Student: A tyrosine sits on a helix in the middle of this site, with a leucine and a methionine a turn away. The target is a DUF892 family protein from Bacteroidota: MDINALRKKELSNLYAIFKQSNNYFNKAAISFLTDKNQLMLTYFIKFSGELQENITLLLNDLSINPGNTKDAIVQEITENLNEIIRMNIQSEVMEIGYLMSVNRLMGYQIANLENLSFFRNGDEKLEALIEATEEFKNIQQSIF

The starting minibinder is: NAIGTLNRLDAKANREGKEEWKEIVAALQKTEKKGIDKGKEHHYYKGSAEEKDRILQEGIALLKIFRAEVAAGAAIIDS

Backbone model:
């Protein structure tokens, strides 16, 4: 596997991470959260959606088809998010557990975005994604 | 949730090509943006705690308006 094949693999997985995360969040039942956390999560969800769009544009520029790439870690975290909502526990405790799992998901998304720095080549869209990682970290810090 | 509902309504309006529905979706997207922008403003505000809280409460109010408007728009488009 050469560096171009590794880049294709990593970008395809990055796309899967964001697509799976955002598919979950479009259906997520978040009305149990406090109004503040609903507002902050709404901001996060929209920013994550913008990143998915930008990843798609980068893949198109590079003629990369991600195919049916799936990410098992995102699948596990989103399944856990759904399970937390189904628990028969106090809503305050449920909110904390939910936010902890969202934080883990954000950490995984951030780590995969940071890995793009290994593929720097002057591409404008790639640089924009790397720069957007700092905004994503700022969002994470403001919620947690 | 309202974000997912709005995305669904947008897809439906585009798929069926109904201009009235596209106008409803555009208005909902505008309300959504106001709430998002207020959340960003709250996040980056570094002044007094009182003003930061005022910005937060305005963002919360906009989120509530957005949710109500999406529900009303869904009732129209899904009828």
């Amino acid at each position: 596997m050469d560096i171009n094949a590794l880049r294709k693999k990593e970008l395809s997985n990055l796309y899967a991470i964001f697509k799976q995360s955002n598919n979950y969040f479009n259906k997520a039942a978040i009305s149990f959260l406090t109004d503040k956390n609903q507002l902050m999560l709404t901001y996060f969800i929209k920013f994550s959606g913008e990143l998915q769009e930008n990843i798609t544009l980068l893949l198109n520029d590079l003629s990369i088809n991600p195919g049916n790439t799936k990410d098992a870690i995102v699948q596990e975290i989103t399944e856990n998010l759904n399970e937390i909502i189904r628990m028969n526990i106090q809503s305050e405790v449920m909110e904390i557990g939910y936010l902890m799992s969202v934080n883990r998901l954000m950490g995984y998304q951030i780590a995969n975005l940071e890995n793009l720095s290994f593929f720097r080549n002057g591409d404008e869209k790639l640089e924009a994604l790397i720069e957007a990682t700092e905004e994503f970290k700022n969002i994470q810090q403001s919620i947690f | 949730n309202a974000i997912g509902t709005l995305n669904r309504l947008d897809a439906k309006a585009n798929r069926e090509g109904k201009e009235e529905w596209k106008e409803i979706v555009a208005a909902l997207q505008k309300t959504e943006k106001k709430g998002i922008d207020k959340g960003k403003e709250h996040h980056y505000y570094k002044g007094s705690a009182e003003e930061k809280d005022r910005i937060l409460q305005e963002g919360i109010a906009l989120l509530k308006i957005f949710r109500a408007e999406v529900a009303a728009g869904a009732a129209i488009i899904d009828s």

How do they meet?

Tutor: The binder's second helix lies against that tyrosine, Y43. Its first helix reaches target N26 and I45, and its third runs along target D35 to L39. All structures and shifts in binding here come from computation, not experiment.

Student: Each step builds on the best design so far, the template. What does G39->A in helix 2 do?

Tutor: It is predicted to boost binding. The glycine has no lasting target contact, whereas alanine's methyl group rests against target L39 and Y43. It probably fills a small hydrophobic gap, and may also steady the helix. A39 enters the template.

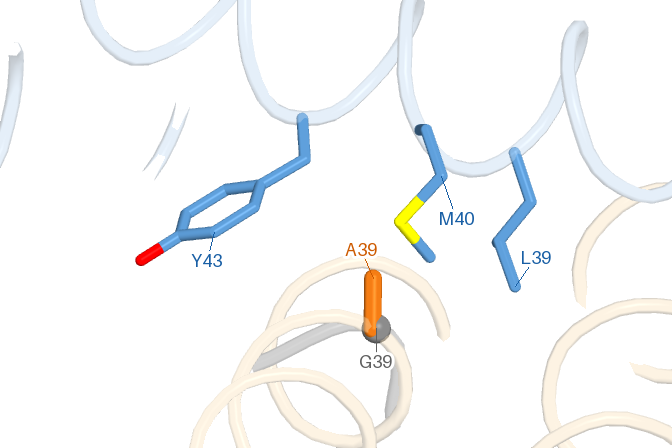
G39->A beside target L39, M40 and Y43, with the old side chain gray, the new one orange and target residues blue. In every panel, a dashed line is a polar contact in that particular model; the text goes by what most predictions agree on, which may be fewer bonds.

Student: What about K40->R and H43->V, in the same helix?

Tutor: They make a far better predicted binder, and both carry forward. Arginine, like lysine, lies against target Y43 and forms a salt bridge with E135. Valine keeps histidine's contacts with target Y43 and N138 but gives up a hydrogen bond to S142. A compact nonpolar group may suit the tyrosine's surroundings, though neither replacement can be credited alone.

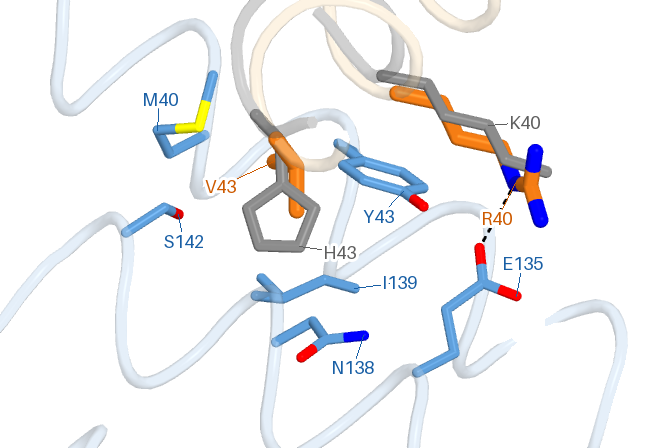
K40->R and H43->V with target Y43, E135, N138 and S142.

Student: And G59->D, in helix 3?

Tutor: That is predicted to diminish binding, so glycine stays. It only grazes target L39, while aspartate presses against it. Holding a carboxylate beside a leucine probably costs hydration, and space may be tight.

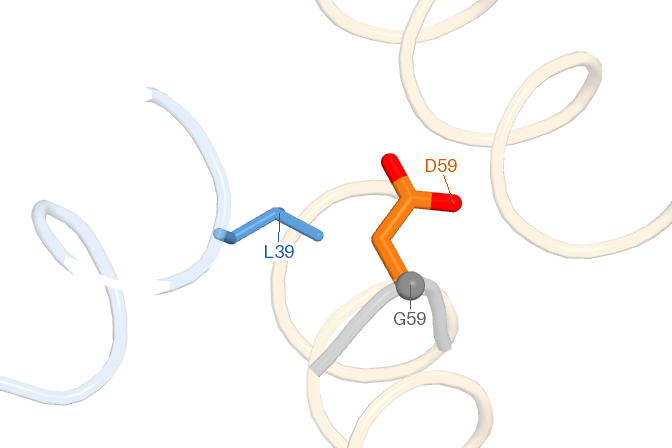
G59->D next to target L39.

Student: Does shortening an acid in helix 2, E32->D, matter?

Tutor: Predicted binding is about unchanged, and the template keeps E32. Glutamate both lies along target K46 and pairs with its charge. Aspartate retains only the salt bridge, so the extra packing seems dispensable.

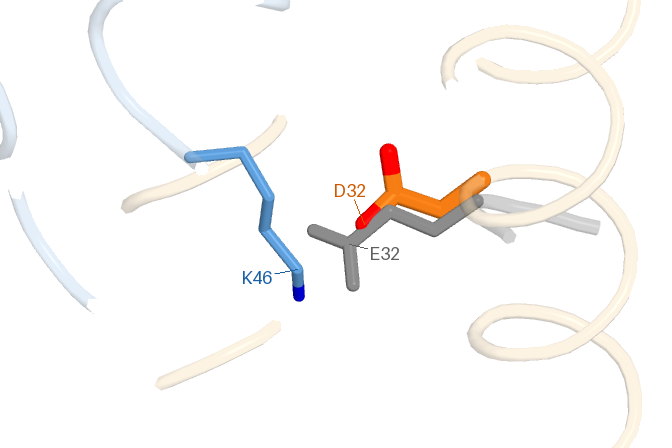
E32->D next to target K46.

Student: Suppose N1->A at the N-terminus and G4->S in helix 1 join V43->S and Y44->H in helix 2?

Tutor: The result is a poorer predicted binder and is set aside. Alanine lacks asparagine's hydrogen bonds to the target backbone at F25 and A28. S43 only skims target Y43 and N138, where valine fits closely. H44 bonds to target E135 instead of N138, and binder R40 loses its salt bridge. S4, like glycine, hardly meets target N26. Any of these losses could contribute.

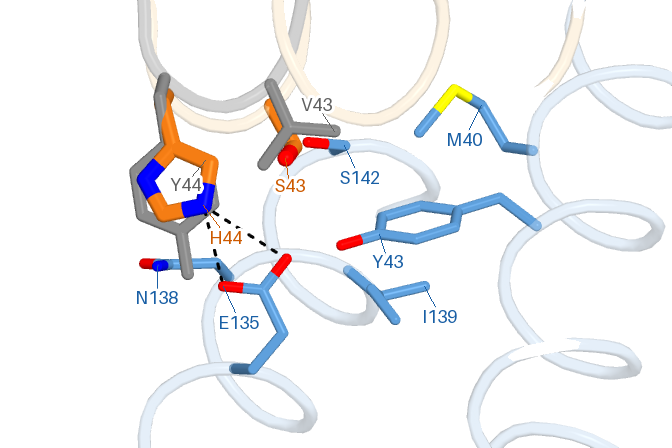
V43->S and Y44->H among target M40, Y43, E135 and N138.

Student: How does N1->L fare with I36->E, H42->Y and Y44->L in helix 2?

Tutor: This step is predicted to diminish binding, leaving the template as it is. L1 trades asparagine's side-chain hydrogen bonds for a backbone bond to target A28 and packing against I30 and I45. E36 loses target T42 and brings its charge near target E50, where repulsion is plausible. L44 cannot make tyrosine's hydrogen bond to target N138, while Y42 preserves histidine's contact with target M40.

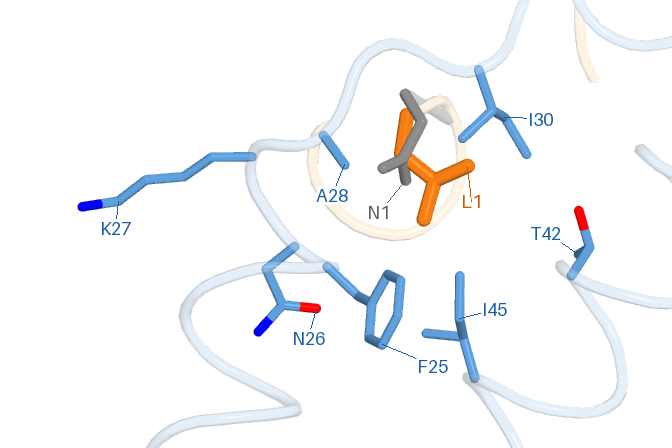
N1->L near target F25, A28, I30 and I45.

Student: What happens with I3->H, in helix 1?

Tutor: It is an equally good predicted binder, roughly, and is not adopted. Isoleucine touches target T42, I45 and K46, and histidine keeps the latter two. Binder E32 also loses its salt bridge to K46, which suggests that this pairing is not essential.

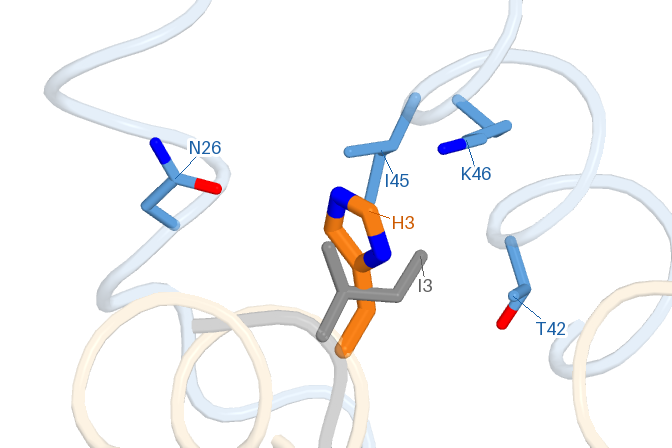
I3->H beside target T42, I45 and K46.

Student: And N1->E, I3->L and I36->V, together with I60->Y in helix 3?

Tutor: They are predicted to diminish binding greatly, and none is kept. E1 holds target A28 backbone to backbone and touches A29, but lacks asparagine's side-chain bonds. L3 preserves isoleucine's contacts. The shorter V36 loses target T42, as does binder L63. Y60 adds target K36 to isoleucine's D35 and L39. The contacts don't single out a cause for so large a drop.

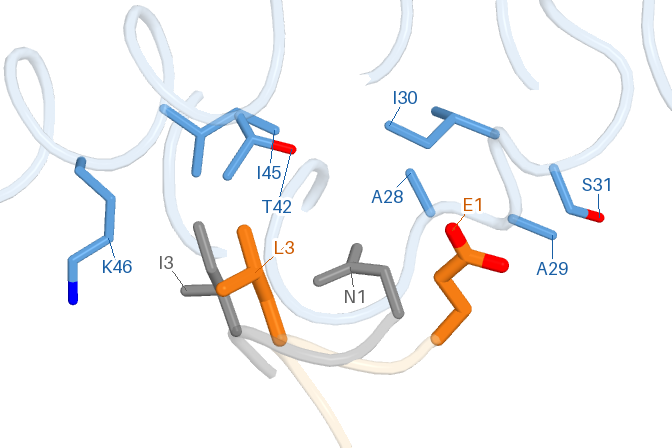
N1->E and I3->L with target A28, A29, T42, I45 and K46.

Student: What does I60->R do by itself?

Tutor: It gives a far poorer predicted binder, so I60 remains. Isoleucine spans target D35 and L39. Arginine forms a salt bridge with D35 but leaves L39, while binder K64 loses its own bridge to D35 and binder L63 slips off target Q38. It seems to sacrifice hydrophobic packing merely to take over an existing charge pair.

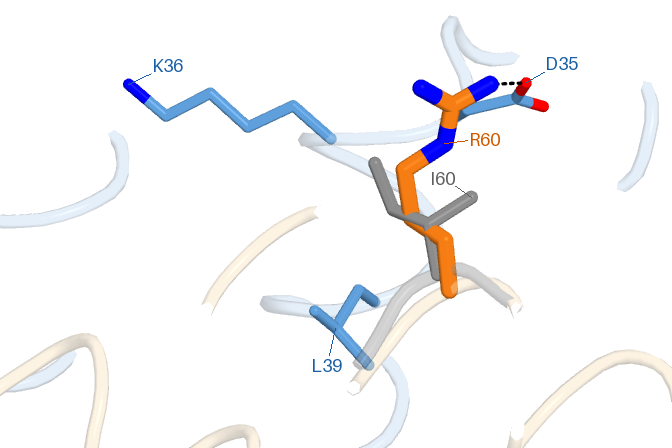
I60->R beside target D35, K36 and L39.

Student: How about I3->Y, R40->Y, Y44->L and, in helix 3, L56->Q?

Tutor: That combination is predicted to diminish binding sharply and is dropped. Y40 still meets target Y43 and E135 but has no charge for the salt bridge. L44 again forfeits the hydrogen bond to target N138, and Y3 loses target T42. Q56 rests on target K36 as leucine does. The missing polar links may matter, but their share is unresolved.

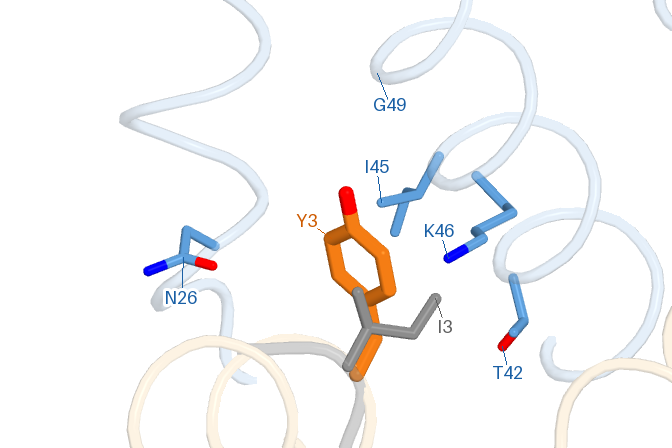
I3->Y near target T42, I45 and K46.

Student: What about a nonpolar replacement in helix 3, G59->L?

Tutor: This is a much poorer predicted binder, and the template stands. Glycine sits just within reach of target L39, but the leucine variant has no reliably modelled arrangement, so its contacts are unknown. Since aspartate also fares badly, the likeliest reading is that there is little room for a side chain.

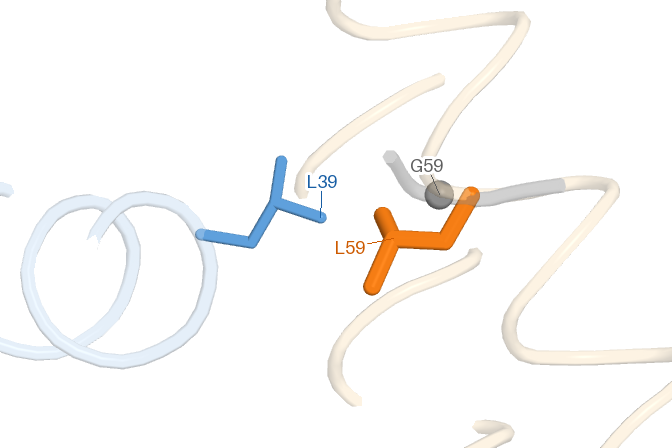
G59->L with target L39.

Student: And I36->Y alone?

Tutor: It is predicted to diminish binding, so isoleucine stays. The ring keeps target Y43 and K46 but misses T42, as glutamate and valine do here. Isoleucine's shape probably fits best among these three neighbors.

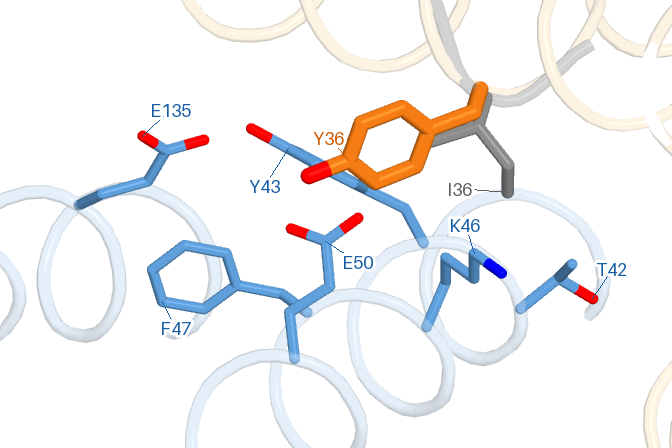
I36->Y among target T42, Y43, K46 and E50.

Student: What comes of I3->V?

Tutor: A better predicted binder, which becomes the template. Valine keeps target I45 while letting go of T42 and K46. Meanwhile binder N1 gains a backbone hydrogen bond with target A28 and contact with I30, and binder Y44 meets target E135. The smaller side chain may let the N-terminus settle closer.

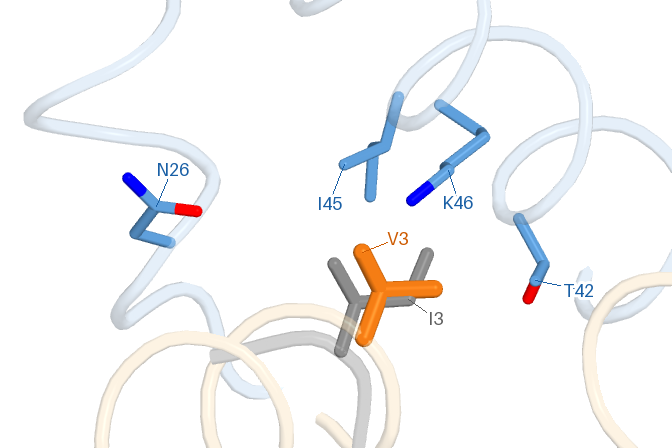
I3->V beside target N26, T42, I45 and K46.

Student: And next door, G4->H?

Tutor: That replacement is predicted to diminish binding and is left out. Histidine leans on target N26, which glycine only brushes. Binder N1 gains a bond to N26's backbone but loses its new A28 and I30 contacts, and V3 leaves target I45. The added bulk appears to displace the start of the helix.

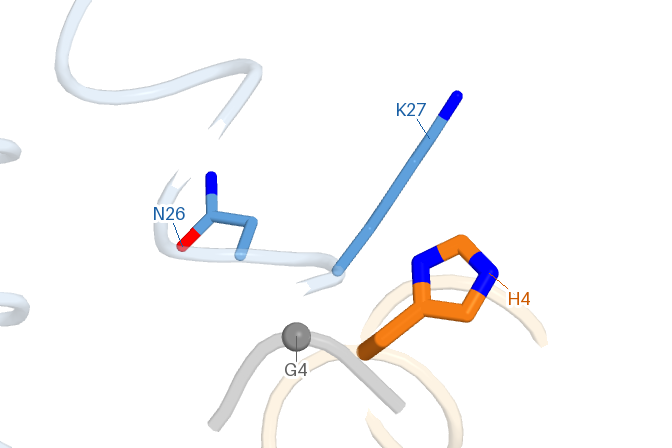
G4->H near target N26 and K27.

Student: What of T5->S in helix 1, K22->F and G35->V in helix 2, and R67->Q in helix 3?

Tutor: Together they are predicted to boost binding, and all join the template. Q67 keeps arginine's hydrogen bond to target Q38. V35 lightly touches target T42 as well as L39, which glycine already grazes. Position 5 still skims target N26, and position 22 has no stable target contact either way. Binder V43 gains target M40, but these modest shifts don't clearly explain the improvement.

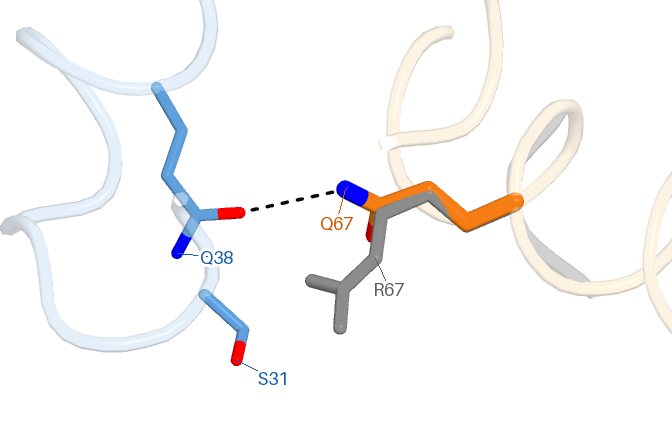
R67->Q with target S31 and Q38.

Student: How does V43->F do alongside I60->P, L63->M and K64->R in helix 3?

Tutor: That variant is a far poorer predicted binder and is discarded. F43 keeps target M40 and Y43 but exchanges N138 for I139 and S142, and binder Y44 switches its hydrogen bond from N138 to E135. P60 loses target L39, M63 loses target Q38, and R64 preserves the bridge to target D35. Proline may well distort helix 3, although its effect isn't isolated.

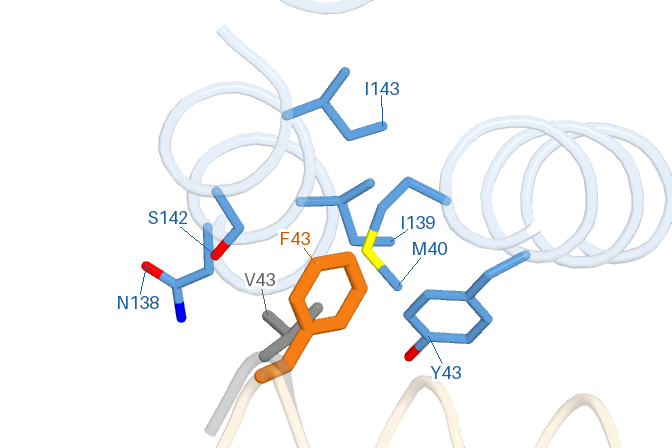
V43->F among target M40, Y43, N138, I139 and S142.

Student: Which design comes out best overall?

Tutor: The one carrying I3->V, T5->S, K22->F, G35->V, G39->A, K40->R, H43->V and R67->Q. It is a far better predicted binder than the start, with a confidently modelled interface. Its sequence is: NAVGSLNRLDAKANREGKEEWFEIVAALQKTEKKVIDKAREHVYYKGSAEEKDRILQEGIALLKIFQAEVAAGAAIIDS

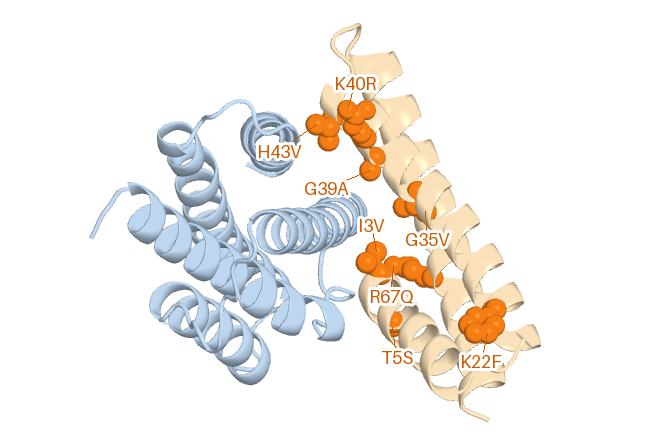
The whole final complex, with the target pale blue, the binder pale orange and side chains that differ from the start as orange spheres.

Student: So what does this target want from a binder?

Tutor: The predictions favor compact nonpolar side chains over target L39, M40, T42 and Y43, supplied by binder I36, A39, V43, I60 and L63, with V3 against target I45. Around these they favor polar partners: binder R40 and K64 for target E135 and D35, and hydrogen bonds from binder Y44 to target N138, Q67 to target Q38, and N1 to the target backbone. Position 32 tolerates either acid.

They disfavor replacing the binder's glycines at 4 and 59 with larger residues, and putting tyrosine at 36 or arginine at 60. An acid at 36 and proline at 60 also look risky, though both appear only in combinations.